# Nanobody mutations against a STAS domain

A glutamate sits on a strand of the target, a STAS domain protein from Planctomycetia, offering a negative charge amid the surrounding helices and loops.

Target sequence: MAEVLQLTDDWRGEHYHRDGWLVIQLIPSGDGFADPLGLAEALWGTVADWQPPMMVLDLAQVTFMSSSLMGKLVQLHKRIAMAAGEFHVACLAPHPTEALHACRLHTVIPLFDSVEAAARLGVRS

Starting nanobody (VHH): QVQLVESGGGLVQAEGSLRLSCLVSGDIFDTNYMGWYRQAPGKQREFVARIYYDGTTYYADSVRGRFTISKDNSKKTLYLQMGSLQPEDTAVYYCRLVSSSVYWGQGTQVTVSS

Here is the predicted structure of the unmutated complex.
């Protein structure tokens, strides 16, 4: 059973561990009006003590990808990468995926169709 | 099918240099990032260096200033230039590629004698 964290005033996260990754499903308050203020810092705080930080962010409940939210994803990506970790995004719907593609963030933040795919260690060759 | 093939490993004296290569074969052309990891006997696999699609690079503190990661997209090859090698750099070095899937190579042995 996943535990729920209040990450910021407008964001909750259901979290659990899978295959060496911290999985967090983001849950926005009030559709379309959730303010991402402080979200990158709060998410970083969940994984900062890991060596290295390994996070899958499940965005199944995110229906709109604002420029502010994209900026928080970039901040989080950079912090995790600087700590030798990996940051994957899963379950993003087509419309918000188009926003990431328009800003070319998909080139540095891997997008996966499922948490299972995002948390895999690798495909054997 | 996608395969990652490392080469360039071997035995080298301390303070020496080696250049590792990782050839990507198969139908993957669009990658998010590639990197090098290493595993010494009895230790967990650890991050060495990573290069993202946009060219941004990151290094483990233990190799910063001594190792350089680079890629040649036309040759589908990732490189790791290793300088000032020390015995503690002895490990199997693995190439990793992340795109819509995650791939690992089978590794190449680097041995640094004192």
């Amino acid at each position: 059973m996943a535990e729920v964290l209040q990450l910021t005033d407008d964001w909750r996260g259901e979290h659990y561990h899978r295959d060496g990754w911290l999985v967090i499903q983001l849950i926005p308050s009030g559709d379309g009006f959730a303010d991402p203020l402080g979200l990158a810092e709060a998410l970083w705080g969940t994984v900062a003590d890991w060596q290295p930080p390994m996070m899958v962010l499940d965005l199944a409940q995110v229906t709109f990808m604002s420029s502010s939210l994209m900026g928080k994803l970039v901040q989080l990506h950079k912090r995790i990468a600087m700590a030798a970790g990996e940051f994957h995004v899963a379950c993003l719907a087509p419309h918000p995926t188009e926003a990431l593609h328009a800003c070319r963030l998909h080139t540095v933040i891997p997008l996966f169709d499922s948490v299972e795919a995002a948390a895999r260690l690798g495909v054997r060759s | 099918q996608v395969q990652l093939v490392e080469s360039g490993g071997g035995l080298v004296q301390a303070e020496g240099s080696l250049r590792l290569s990782c050839l990507v074969s198969g139908d993957i052309f669009d990658t998010n990032y590639m990197g090098w990891y290493r595993q010494a006997p009895g230790k967990q696999r650890e991050f060495v260096a990573r290069i993202y699609y946009d060219g941004t690079t990151y290094y483990a503190d233990s190799v910063r200033g001594r190792f350089t990661i680079s890629k040649d997209n036309s040759k589908k090859t990732l490189y790791l230039q290793m300088g000032s090698l020390q015995p503690e750099d002895t490990a199997v070095y693995y190439c990793r590629l992340v795109s819509s899937s995650v791939y690992w190579g089978q590794g190449t042995q680097v041995t640094v004698s004192s």

Every structure and binding outcome here is a computational prediction, untested by experiment. Numbering is sequential along each chain, without an antibody scheme.

That glutamate is E86, initially met by the binder's Y33, Y37 and R96. Each variant is built on, and compared with, the best design so far, called the incumbent.

## Y58R

What happens when CDR2's Y58 becomes arginine? Predicted affinity hardly changes, so the incumbent stays. Tyrosine packs against the target's helical A81 and M82. Arginine keeps both, reaches A84 and hydrogen-bonds to A81's backbone. Elsewhere, binder D30 gains target H106 and T107, while Y52 and D54 lose target V108, so gains and losses may cancel.

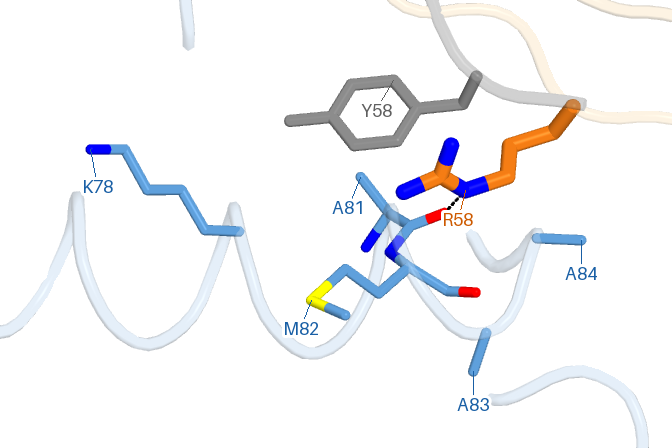
Y58R beside target A81, M82 and A84, with the old side chain gray, the new one orange and target residues blue. Each close-up shows one of several predicted models, with close polar atoms joined by dashes; some don't hold up in repeat predictions, and the text doesn't count them.

## Y52L, Y58F and V98I

How do two CDR2 mutations and one in CDR3 fare together? The calculation strongly disfavors them. In the incumbent, Y52 rests on target H77, A81 and V108, Y58 on A81 and M82, and V98 on P110. All three replacements are hydrophobic, but the variant cannot be placed reliably, and no single mutation can be blamed.

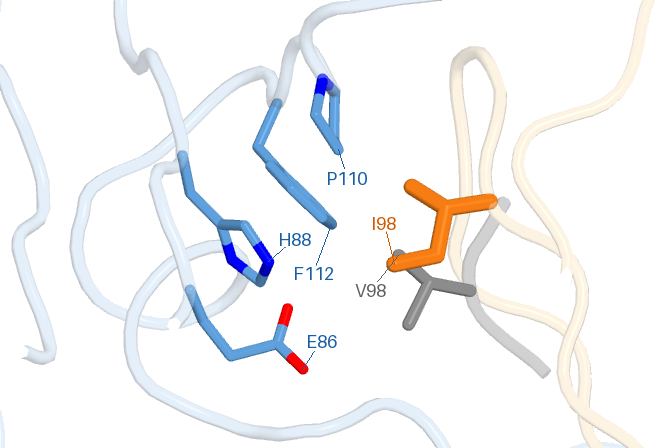
V98I near target E86, H88, P110 and F112.

## R50S

What does serine do at CDR2 position 50? It is expected to reduce affinity. Arginine hydrogen-bonds to the backbone of G85 in a target loop. Serine is probably too short to reach, although the variant's binding geometry is uncertain.

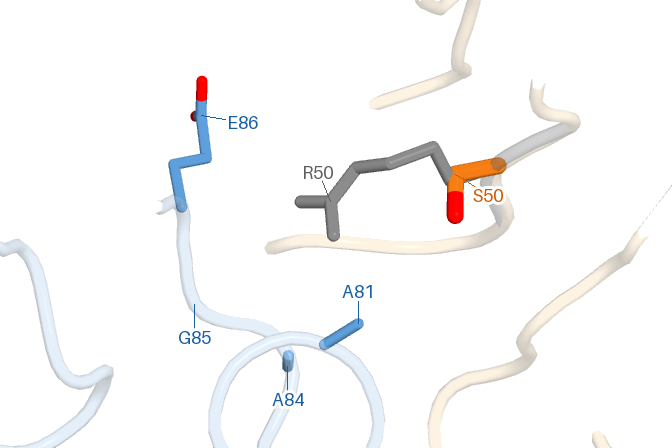
R50S laid onto the incumbent's pose, near target A84, G85 and E86.

## Y52N

How does asparagine compare with CDR2's Y52? The mutation is expected to hurt. A small amide probably cannot cover target H77, A81 and V108 as the ring does, but no dependable pose emerges to check this.

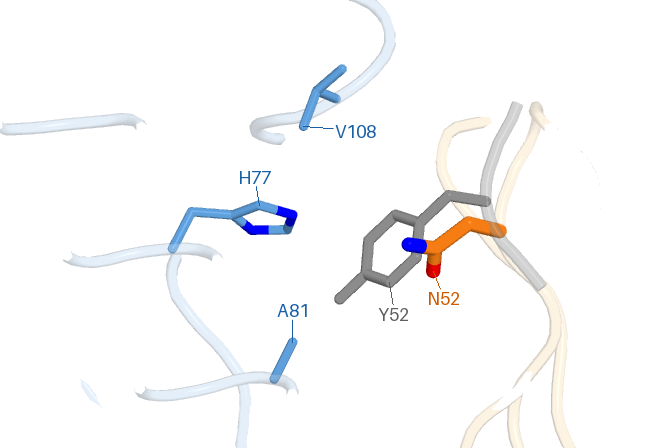
Y52N beside target H77, A81 and V108.

## Y33S

What follows from serine at CDR1 position 33? It is expected to reduce affinity sharply. Tyrosine hydrogen-bonds to the target's strand residues E86 and H88 and packs against E86 and P110. Serine may give up these contacts without supplying others, though its placement is unresolved.

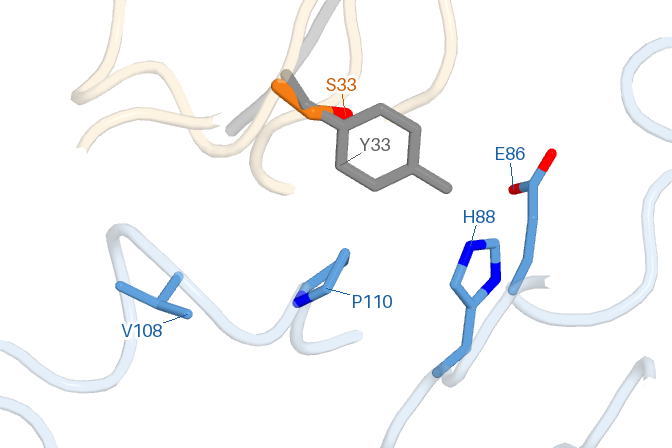
Y33S near target E86, H88, V108 and P110.

## R50E, Y52Q and S101I

What is the effect of this combination across CDR2 and CDR3? It is heavily disfavored by the calculation, with no trustworthy pose. It replaces R50, which bonds to target G85, the helix-facing Y52 ring, and S101, which only grazes target F112. A new negative charge near target E86 could be repulsive, but the mutations' effects cannot be separated.

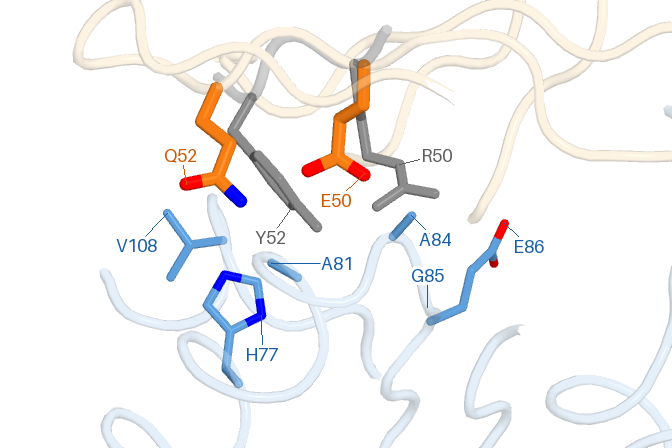
R50E and Y52Q near target H77, A81, G85 and E86.

## R50T

How does threonine fare at position 50? It is expected to hurt badly. Like serine, it lacks arginine's charge and probably the reach to the target's G85 backbone. With neither variant reliably positioned, the contacts cannot explain threonine's larger penalty.

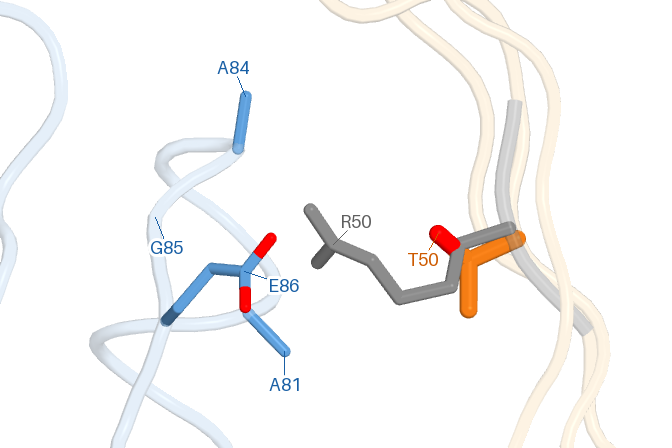
R50T near target A81, A84, G85 and E86.

## T31V, Y58L and S100G

What comes of one mutation in each CDR? Together they are expected to enhance affinity greatly, and this variant becomes the incumbent. V31, like threonine, only brushes target T107. L58 trades tyrosine's packing on target A81 and M82 for a light touch on A81. G100 skims target L111 as well as F112, which serine already grazed.

Binder D30 gains target H106 and T107, while Y52 and D54 lose V108. The same exchange accompanies the neutral Y58R, so it hardly explains the improvement. Glycine may let CDR3 settle closer, but no mutation can be credited alone.

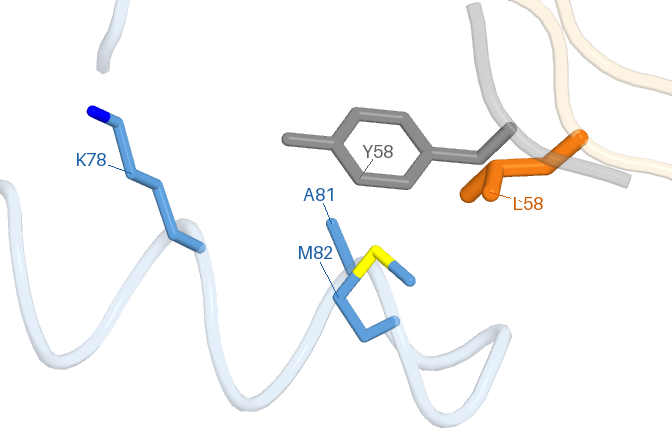
Y58L beside target K78, A81 and M82.

## Y33N

What does asparagine do at CDR1 position 33? The calculation strongly favors it, and it is carried forward. The binder shifts, exchanging tyrosine's bonds to target E86 and H88 for a backbone-to-backbone hydrogen bond with T107. N33 also packs against target V108 and bonds to its backbone.

Binder N32 gains target T107 and Y37 packs against E86, while D30 and N32 release H106. Asparagine's compact amide seems suited to this closer approach to the target's backbone. Smallness alone may not suffice, given serine's poor result in the starting design.

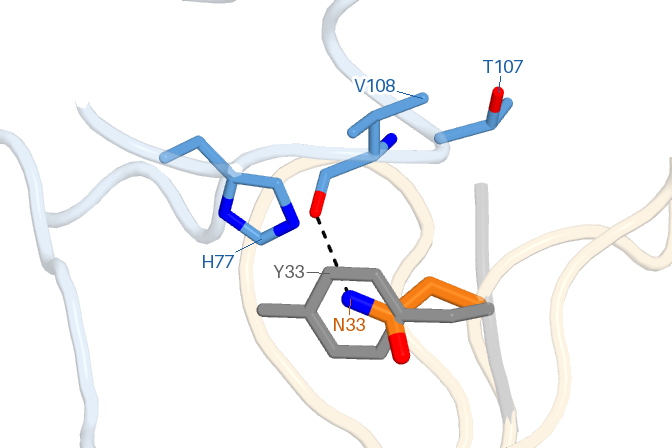
Y33N with the old binder laid onto the new pose, near target H77, T107 and V108.

## L58Y

What happens when tyrosine returns to position 58? It is expected to help, and joins the incumbent. In the shifted pose leucine already packs against target A81 and M82, and tyrosine has the same partners. Its broader ring may cover this nonpolar helix surface better.

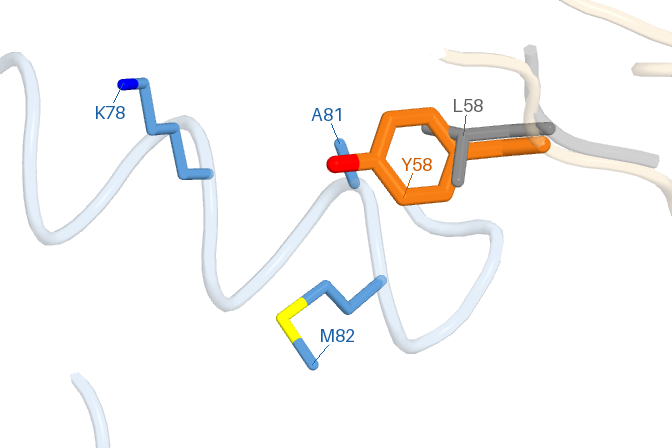
L58Y beside target K78, A81 and M82.

## S101Y

How does tyrosine fare at CDR3 position 101? It is expected to reduce affinity substantially, leaving the incumbent in place. S101 hydrogen-bonds to the target's L111 backbone, whereas tyrosine finds no lasting partner. Although binder D30 gains packing on T107, the backbone bonds from N33 to target T107 and G100 to target L111 disappear, suggesting that both loops are unsettled.

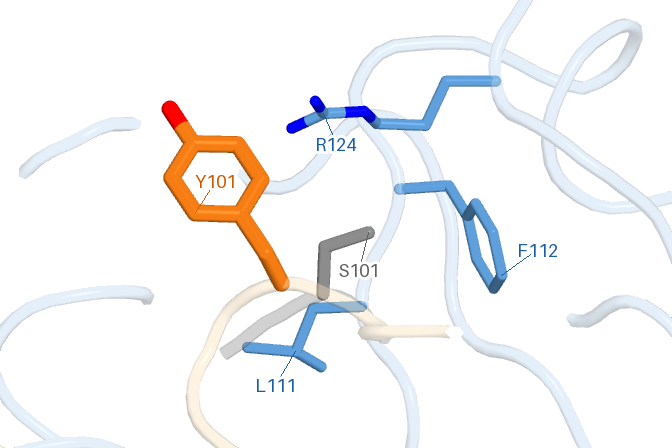
S101Y near target L111, F112 and R124.

## D30E

What does lengthening this CDR1 acid do? The calculation finds little difference, and aspartate stays. Both form a salt bridge with target R104, while packing moves from R104 to T107. The shared charge probably matters more than length.

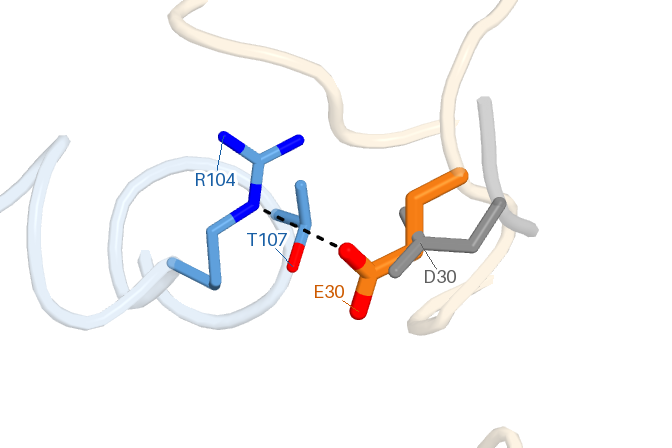
D30E beside target R104 and T107.

## S101F

And phenylalanine at position 101? Expected affinity is about the same, so serine remains. The ring replaces the bond to target L111 with packing on L111, F112 and D113, apparently an even trade. Bulk alone therefore cannot explain tyrosine's penalty, and its hydroxyl may be poorly accommodated.

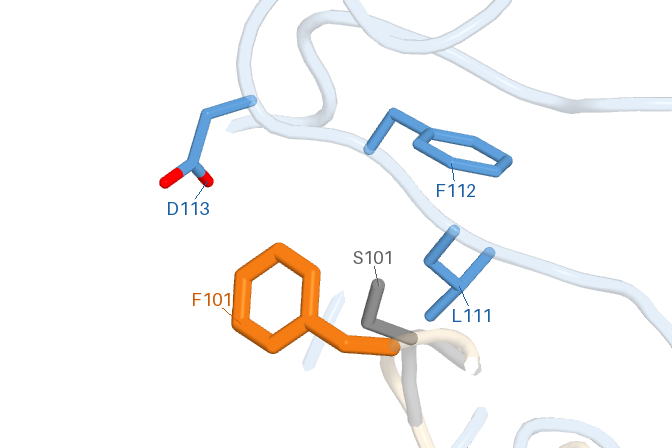
S101F beside target L111, F112 and D113.

## F29W

What follows from a larger ring at CDR1 position 29? It is expected to hurt considerably and is not kept. Neither ring touches the target consistently, yet the binder moves. D30 loses its salt bridge to target R104, and N32 and N33 lose contacts with T107. New contacts from N32 to target H106 and P110, and from L4 to target S125, apparently do not compensate. Tryptophan may reshape CDR1 from within.

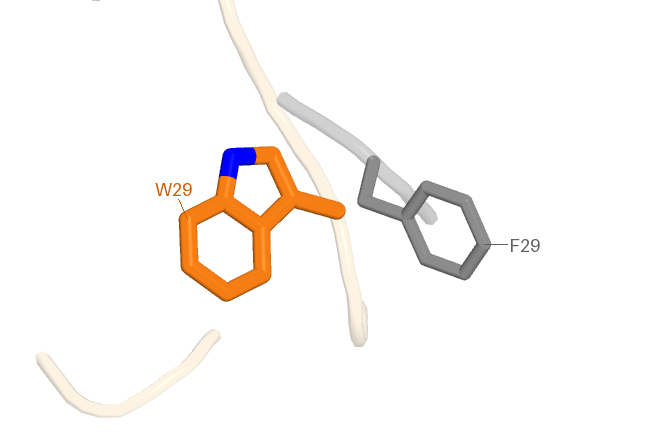
F29W with the old binder laid onto the new pose and no target residue close enough to draw.

## Y52N in the shifted pose

How does this mutation fare in the present incumbent? The calculation disfavors it strongly. Asparagine retains tyrosine's hydrogen bond and packing with target H77, and binder Y53 gains V108. However, N32's packing on target T107 is lost, as are the backbone bonds from N33 to T107 and G100 to L111. The ring may help seat the whole binder.

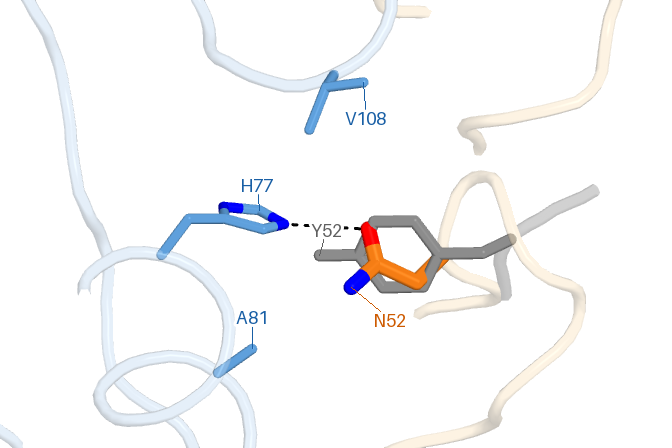
Y52N beside target H77, A81 and V108.

## Y52N, Y58L and V98G

What happens when these CDR2 and CDR3 side chains all shrink? The set is expected to reduce affinity severely, and the incumbent stands. It removes rings lying against target H77, A81 and M82, plus valine's packing on T107 and P110. No reliable pose results. The other comparisons already count against N52 and L58, so glycine's share is unknown.

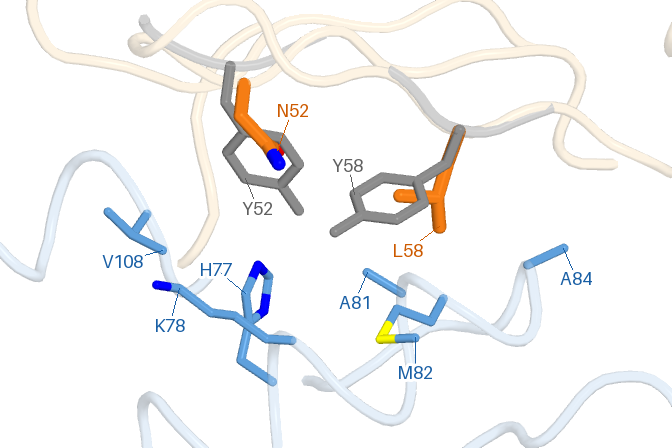
Y58L and Y52N laid onto the incumbent's pose, near target H77, A81, M82 and V108.

## What this target wants from a binder

The best design overall carries T31V, Y33N and S100G, with Y58 restored. It has a confidently modelled interface and is expected to bind far better than the start.

Final sequence: QVQLVESGGGLVQAEGSLRLSCLVSGDIFDVNNMGWYRQAPGKQREFVARIYYDGTTYYADSVRGRFTISKDNSKKTLYLQMGSLQPEDTAVYYCRLVSGSVYWGQGTQVTVSS

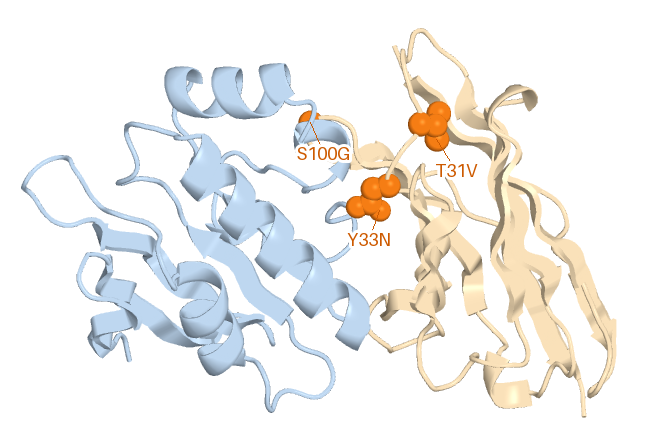
The final complex, with the target pale blue, the binder pale orange and side chains that differ from the start as orange spheres.

The predictions favor a close fit to the target's backbone. Binder N33 meets T107 and V108, supported by N32 on T107, while G100 pairs with H106 and L111. Asparagine is the preferred residue at 33, whereas G100 and V31 are supported only as part of a combination.

Around target E86, the model places binder R50 and R96 in salt bridges and Y37 in a hydrogen bond, with R50 also reaching G85. It favors tyrosine at 52 against target H77 and at 58 against A81 and M82. Either acid at 30 suits target R104, and serine or phenylalanine serves at 101. Further nonpolar packing comes from binder V98 and V102 around target P110, and from framework F47 and W104 on target A84 and L121, respectively.

The calculations advise against short replacements for R50, asparagine at 52, serine at 33 in the starting design, tyrosine at 101 and tryptophan at 29.